Q: The target is a KilA-N domain protein from Bacteroides: MAELRILDFNGTQVSFVVGGRTVLVCVSELSKSLTKAQQPSRWLATKQAKELIRQISQMKRIQVESLVNVRHGGVINGTWMYAEVAVAYAKWLSPEIGKNCSEGIKEVIGVKTSK

The starting binder is an antibody Fv: VH: QVQLVQSGAEVKKPGSSVKVSCKASGGSLSDFQLSWVRQAPGQGLEWMGWILVSYELVNYAQKFQGRVIITADESSNTAYMELNSLKSEDTAVYYCAKKREDDDDDDYGSGSYALDIWGQGTMVTVSS VL: DIVLTQTPLSLPVSLGDQASISCRSSQSLVDKKGNSALHWYLQKPGQSPKLLIYKASNRASGVPDRFSGSGSGTDFTLKISRVEAEDLGVYFCSQNLRVSSTTFGAGTKLELK

Backbone model:
Amino acid sequence: MAELRILDFNGTQVSFVVGGRTVLVCVSELSKSLTKAQQPSRWLATKQAKELIRQISQMKRIQVESLVNVRHGGVINGTWMYAEVAVAYAKWLSPEIGKNCSEGIKEVIGVKTSK
Amino acid sequence: QVQLVQSGAEVKKPGSSVKVSCKASGGSLSDFQLSWVRQAPGQGLEWMGWILVSYELVNYAQKFQGRVIITADESSNTAYMELNSLKSEDTAVYYCAKKREDDDDDDYGSGSYALDIWGQGTMVTVSS
Amino acid sequence: DIVLTQTPLSLPVSLGDQASISCRSSQSLVDKKGNSALHWYLQKPGQSPKLLIYKASNRASGVPDRFSGSGSGTDFTLKISRVEAEDLGVYFCSQNLRVSSTTFGAGTKLELK
Repeated sequence: MAELRILDFNGTQVSFVVGGRTVLVCVSELSKSLTKAQQPSRWLATKQAKELIRQISQMKRIQVESLVNVRHGGVINGTWMYAEVAVAYAKWLSPEIGKNCSEGIKEVIGVKTSK
Repeated sequence: QVQLVQSGAEVKKPGSSVKVSCKASGGSLSDFQLSWVRQAPGQGLEWMGWILVSYELVNYAQKFQGRVIITADESSNTAYMELNSLKSEDTAVYYCAKKREDDDDDDYGSGSYALDIWGQGTMVTVSS
Repeated sequence: DIVLTQTPLSLPVSLGDQASISCRSSQSLVDKKGNSALHWYLQKPGQSPKLLIYKASNRASGVPDRFSGSGSGTDFTLKISRVEAEDLGVYFCSQNLRVSSTTFGAGTKLELK
């Protein structure tokens, strides 16, 4: 059973799904009020993002296609990224957004371990 | 028609736990988003969390984070809400309630929803 | 958190009167689809809440047409055109603008004078 957590960072709500030792972040919520050039699809198209995702895929033994998931239907629509990928995208947006994403991941991991 | 039938009243001591059941009939629990809502005597309604059985997903209200566990058993078509570390202020009627299916919605969570079917409620009294 | 403020908290009426209950939200309740994420429930003594109105103005199945809801954004109203004895009880508004956030108003007790 996975848990949905929604955290608030200065009025911006960001959704996390925590299952076992995995954390997914709805990164489109990080960028919803930002420009088109800052949306996840633009970062994902960069050489730097593709190489990072490939490295994470090999390290975690997770297929590249499974590290990023776009949902147009389901629980919460948006672009969902595995935690380490999400942090990289968030830092690319800004240092503040990167910090919020990292703190959010640490927060929801602590909730999972308290059972 | 879908119906939700809850377990009977319970009397508990502070520090203990309670597990309330909610059995669905007239529909499969795996098709529902099911919420838990409580009401202290003479008080208003307080949302505790929900479960989406088909997605194996739960969500808890911040106030209850770390104390509430919502689960489901698909084979018995029954959902459960467990509340731990009980205090006297947890004395309340506990309800399970089903999200209304909306003709305009494509999926869960993409819009507003109402709770259209409610269980009969389970009184939990916490006293020393 | 989104705060819902109901007025009045107590509404004494005579049978046959028109009744009007207000719910005001601290934030706009318009969702991404343009619907207002506000719902009305009636709880009669000793009973579970019953859904009356969903998404501001839609009557739930089996709800008499003497009940009507109106409003959008932050200001919402529930009207009962001719109060009957079966309408007595506590009325709650509720919001769930997001799937993981639900709050309720404090309630309005509709009671006989």

How does it sit?

A: All structures and outcomes here are computed, not measured. With each chain numbered sequentially, VH E56, V58 and N59 in CDR-H2 hydrogen-bond to the backbone of the target's N-terminal strand at A2 and L4. VH W50 and L57 rest against target L4, while VL R98 and S100 reach target Q13 and I6.

Q: How would affinity compare with VH W50→I + VL R98→S?

A: It is predicted to be much lower. Tryptophan covers target L4 and arginine hydrogen-bonds to target Q13. The smaller replacements may fall short of both, though the mutant has no reliable pose to confirm that.

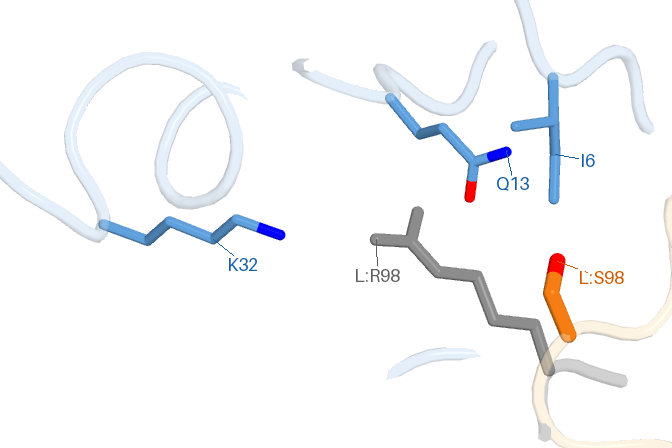
VL R98→S is overlaid on the starting pose, with the old side chain gray, the new orange, and target I6, Q13 and K32 blue. Here and below, any dashes link polar atoms that lie close in one sampled model; the text goes by what most predictions agree on, which may be fewer bonds.

Q: In brief, what follows from VH L57→W + VL R98→L?

A: A steep predicted decline, with no dependable placement. VH L57 nestles among target A2, E3, L4 and V75, where tryptophan may be too bulky. Leucine at VL 98 cannot supply arginine's hydrogen bond.

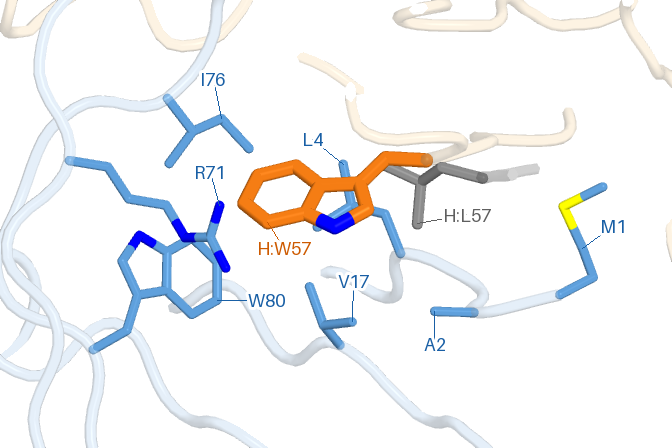
VH L57→W is shown with target A2, L4 and V17.

Q: What does VH L57→V + VH Y108→F do to the interaction?

A: It loosens it, by prediction. Valine shortens the side chain facing the target strand, and phenylalanine removes the hydroxyl from a residue that only grazes target G74 and V75. The new contacts are uncertain.

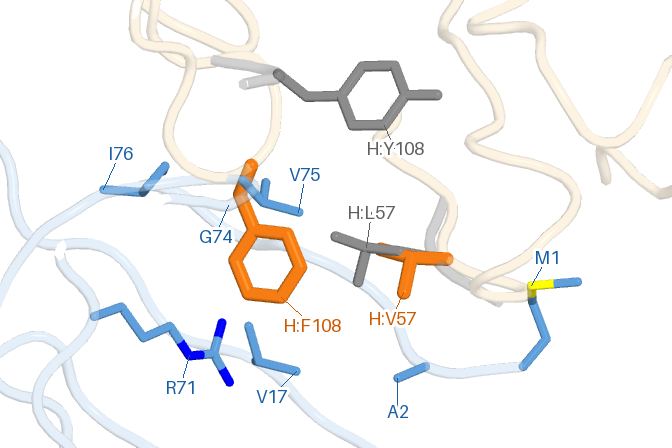
VH L57→V + VH Y108→F is overlaid on the starting pose near target A2, G74 and V75.

Q: Is binding gained or reduced with VH D106→S + VH Y108→R?

A: Gained, in the prediction, and this mutant becomes the current lead. VH D106 has no stable contact, whereas serine brushes target G73, G74 and N77. VH R108 adds a backbone hydrogen bond to target G74, and VL V99 now meets target I6. A less acidic CDR-H3 may settle better against this loop, but neither mutation can be credited alone.

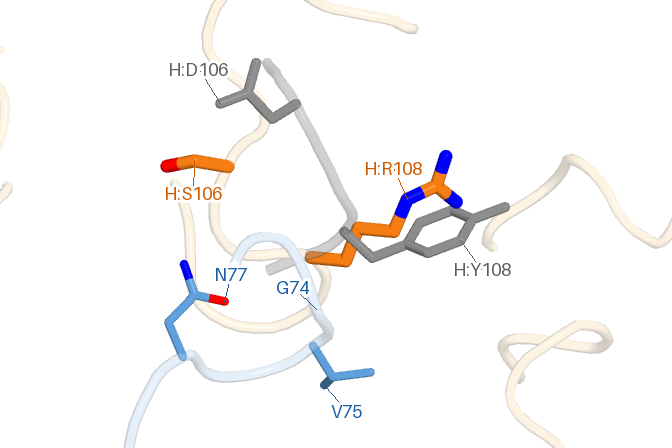
VH D106→S + VH Y108→R appears beside target G74, V75 and N77.

Q: Imagine the current lead with VH L52→V + VH E56→I. How does affinity compare?

A: Predicted affinity is far lower, and the pose is unresolved. VH L52 only skims target V75, but VH E56 lies against target M1 and pairs its backbone with target A2. Isoleucine could keep that pairing in principle, so the contacts leave the loss unexplained.

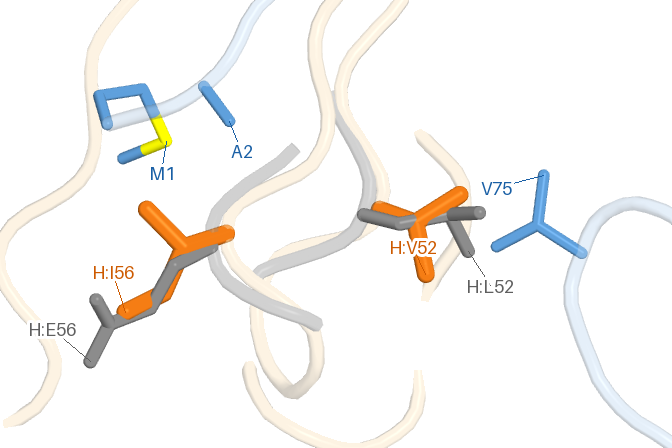
VH L52→V + VH E56→I is overlaid on the lead's pose with target M1, A2 and V75.

Q: What is the short verdict on VH Y55→R + VH L57→A?

A: A large predicted decline. In the lead, VH Y55 leans on target G74 and V75, while VH L57 touches target A2, E3, L4, V17 and V75. Alanine probably leaves a hydrophobic gap, although no trustworthy pose emerges.

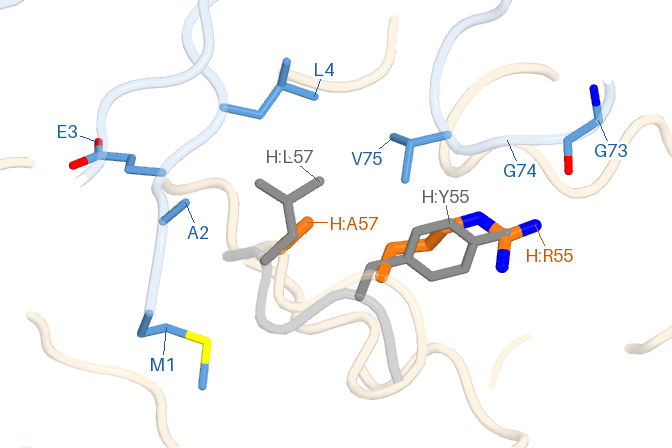
VH Y55→R + VH L57→A is overlaid on the lead's pose near target L4, G74 and V75.

Q: How does the interaction respond to VH L57→I + VL R98→K?

A: It is predicted to loosen greatly, leaving no clear binding mode. Isoleucine branches closer to the backbone than leucine and may fit poorly beside target L4. Lysine keeps the charge but lacks arginine's flat guanidinium group, which may suit target Q13.

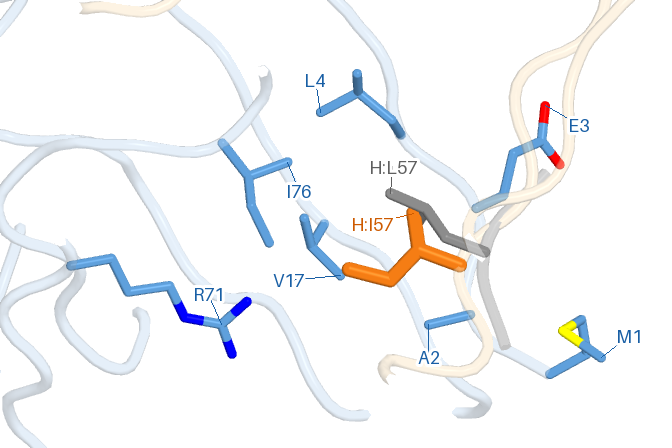
VH L57→I is drawn among target A2, L4 and V17.

Q: Does VH N59→F + VL V99→M gain or reduce binding?

A: It sharply reduces predicted binding. VH N59 hydrogen-bonds to the backbone of target L4, and VL V99 touches target L4 and I6. Two larger side chains may crowd this shared spot, but their placement is uncertain.

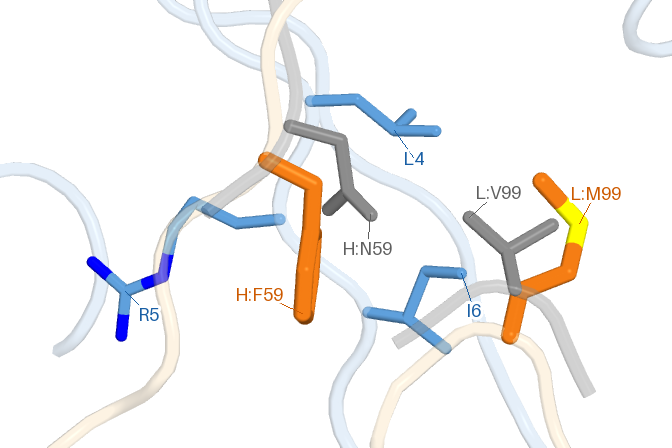
VH N59→F + VL V99→M appears with target L4, R5 and I6.

Q: Where would affinity stand with VH L57→A + VH V58→I?

A: Far below the current lead's, as computed, with no convincing pose. Alanine again removes most of leucine's packing surface. VH V58 pairs its backbone with target A2 and L4 and touches target M1 and E3, so extra bulk there might also disturb the pairing.

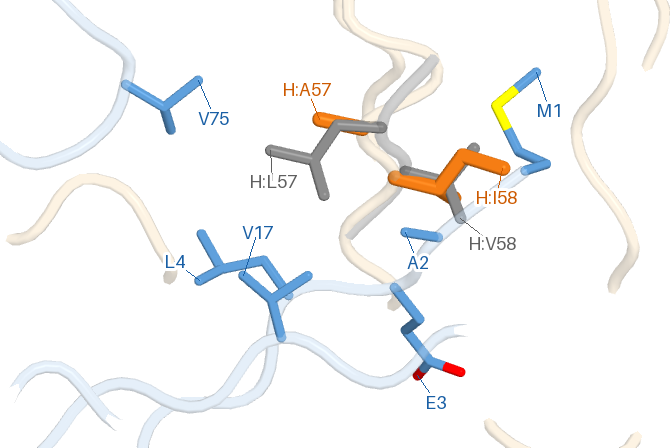
VH L57→A + VH V58→I is overlaid on the lead's pose along target M1, A2, E3 and L4.

Q: How would you sum up VH L57→R + VH S106→D?

A: A severe predicted decline. Arginine brings charge into leucine's largely hydrophobic site, and aspartate replaces the serine that brushes the target loop around G74. Burying charge is a plausible cost, though the new contacts are unknown.

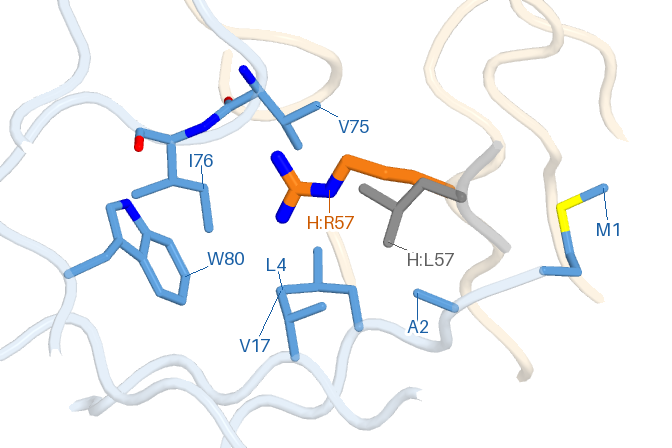
VH L57→R is overlaid on the lead's pose among target L4, V17 and V75.

Q: What happens to the interaction with VH R108→Y + VL V99→F?

A: It loosens markedly in the prediction, and the binder has no settled position. Restoring tyrosine may cost the backbone bond to target G74, while phenylalanine may overfill valine's place against target L4 and I6.

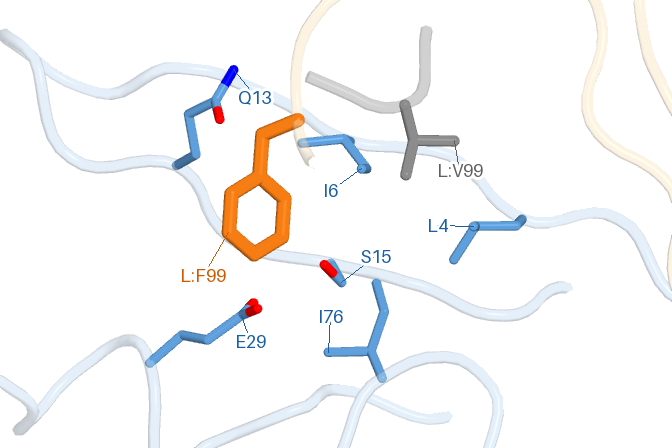
VL V99→F is overlaid on the lead's pose near target L4, I6 and I76.

Q: Is binding gained or reduced with VL V99→I + VL S100→D?

A: Gained, as modelled, making this the current lead. Isoleucine keeps valine's contacts with target L4 and I6 and also reaches target I76. Aspartate rests on target I6, whereas serine has no steady contact in the previous lead. VL R98 trades its hydrogen bond to target Q13 for a salt bridge with target D8, and VH R108 loses its bond to target G74. The added packing and charge pairing may outweigh those losses.

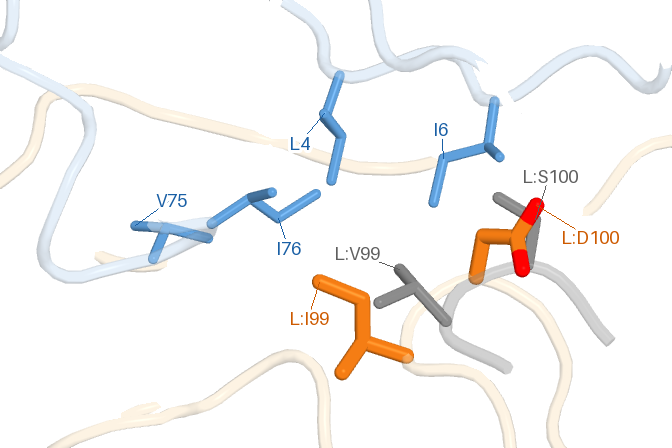
VL V99→I + VL S100→D is shown with target L4, I6 and I76.

Q: Suppose the lead carries VH N59→M + VH D107→N. How does affinity compare?

A: Predicted affinity is comparable, so the lead stays. Methionine exchanges the hydrogen bond to target L4 for packing against target L4 and I6, and VH 107 shifts its faint contact from target N77 to G74. The salt bridge to target D8 disappears, as does VL I99's contact with target L4. Gains and losses seem to cancel.

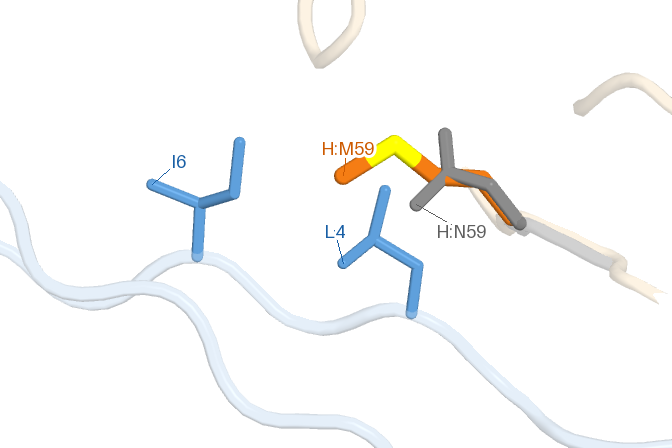
VH N59→M appears beside target L4 and I6.

Q: What comes of VH Y55→K + VH G109→N?

A: Improvement, by prediction, and both mutations are kept. Lysine gives up tyrosine's packing against target G74 and V75, and VH L52 also loses its hold on target V75. Asparagine grazes target G73 and V75, where glycine grazes only V75. These contacts do not explain the gain.

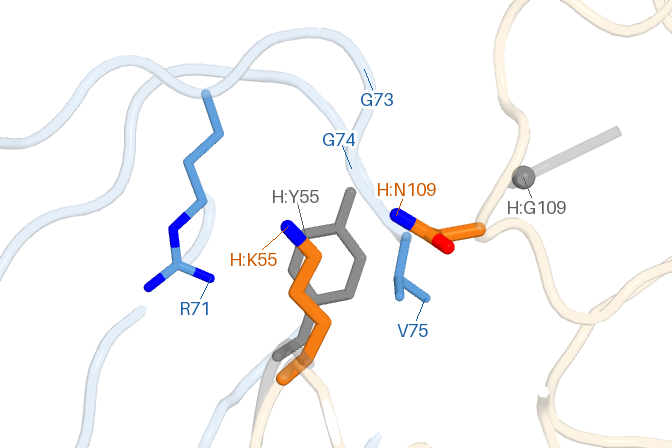
VH Y55→K + VH G109→N is drawn with target G73, G74 and V75.

Q: Which design is best overall?

A: The current lead: VH: QVQLVQSGAEVKKPGSSVKVSCKASGGSLSDFQLSWVRQAPGQGLEWMGWILVSKELVNYAQKFQGRVIITADESSNTAYMELNSLKSEDTAVYYCAKKREDDDDSDRNSGSYALDIWGQGTMVTVSS VL: DIVLTQTPLSLPVSLGDQASISCRSSQSLVDKKGNSALHWYLQKPGQSPKLLIYKASNRASGVPDRFSGSGSGTDFTLKISRVEAEDLGVYFCSQNLRIDSTTFGAGTKLELK

It carries VH Y55→K + D106→S + Y108→R + G109→N and VL V99→I + S100→D. It is predicted to bind far better than the start, with moderate confidence in its interface.

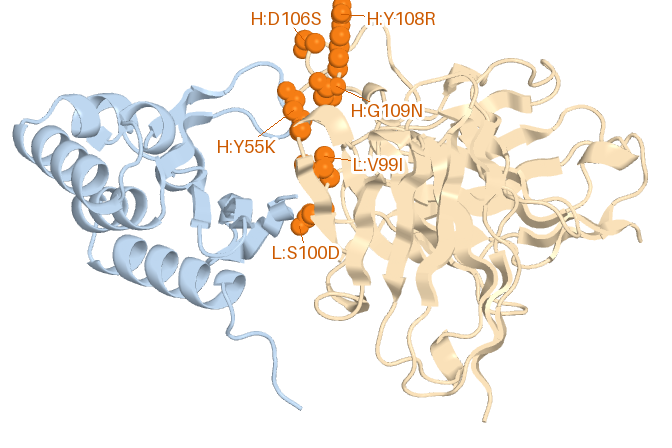
The final complex shows the target in pale blue and the binder in pale orange, with side chains that differ from the start as orange spheres.

Q: What does this target want from a binder?

A: The predictions favor backbone pairing of VH E56 and V58 with target A2 and L4, flanked by hydrophobic packing from VH W50, I51 and L57, with VH Q65 hydrogen-bonding to target E3. VH 59 accommodates asparagine or methionine. They also favor arginine at VL 98 near target D8, isoleucine and aspartate at VL 99 and 100, and a less acidic CDR-H3. VH 55 need not be aromatic.

They discourage replacing VH L57 or VL R98, or putting methionine or phenylalanine at VL 99. Every such mutant fares worse, although each carries a second mutation, so blame on any one position remains an inference.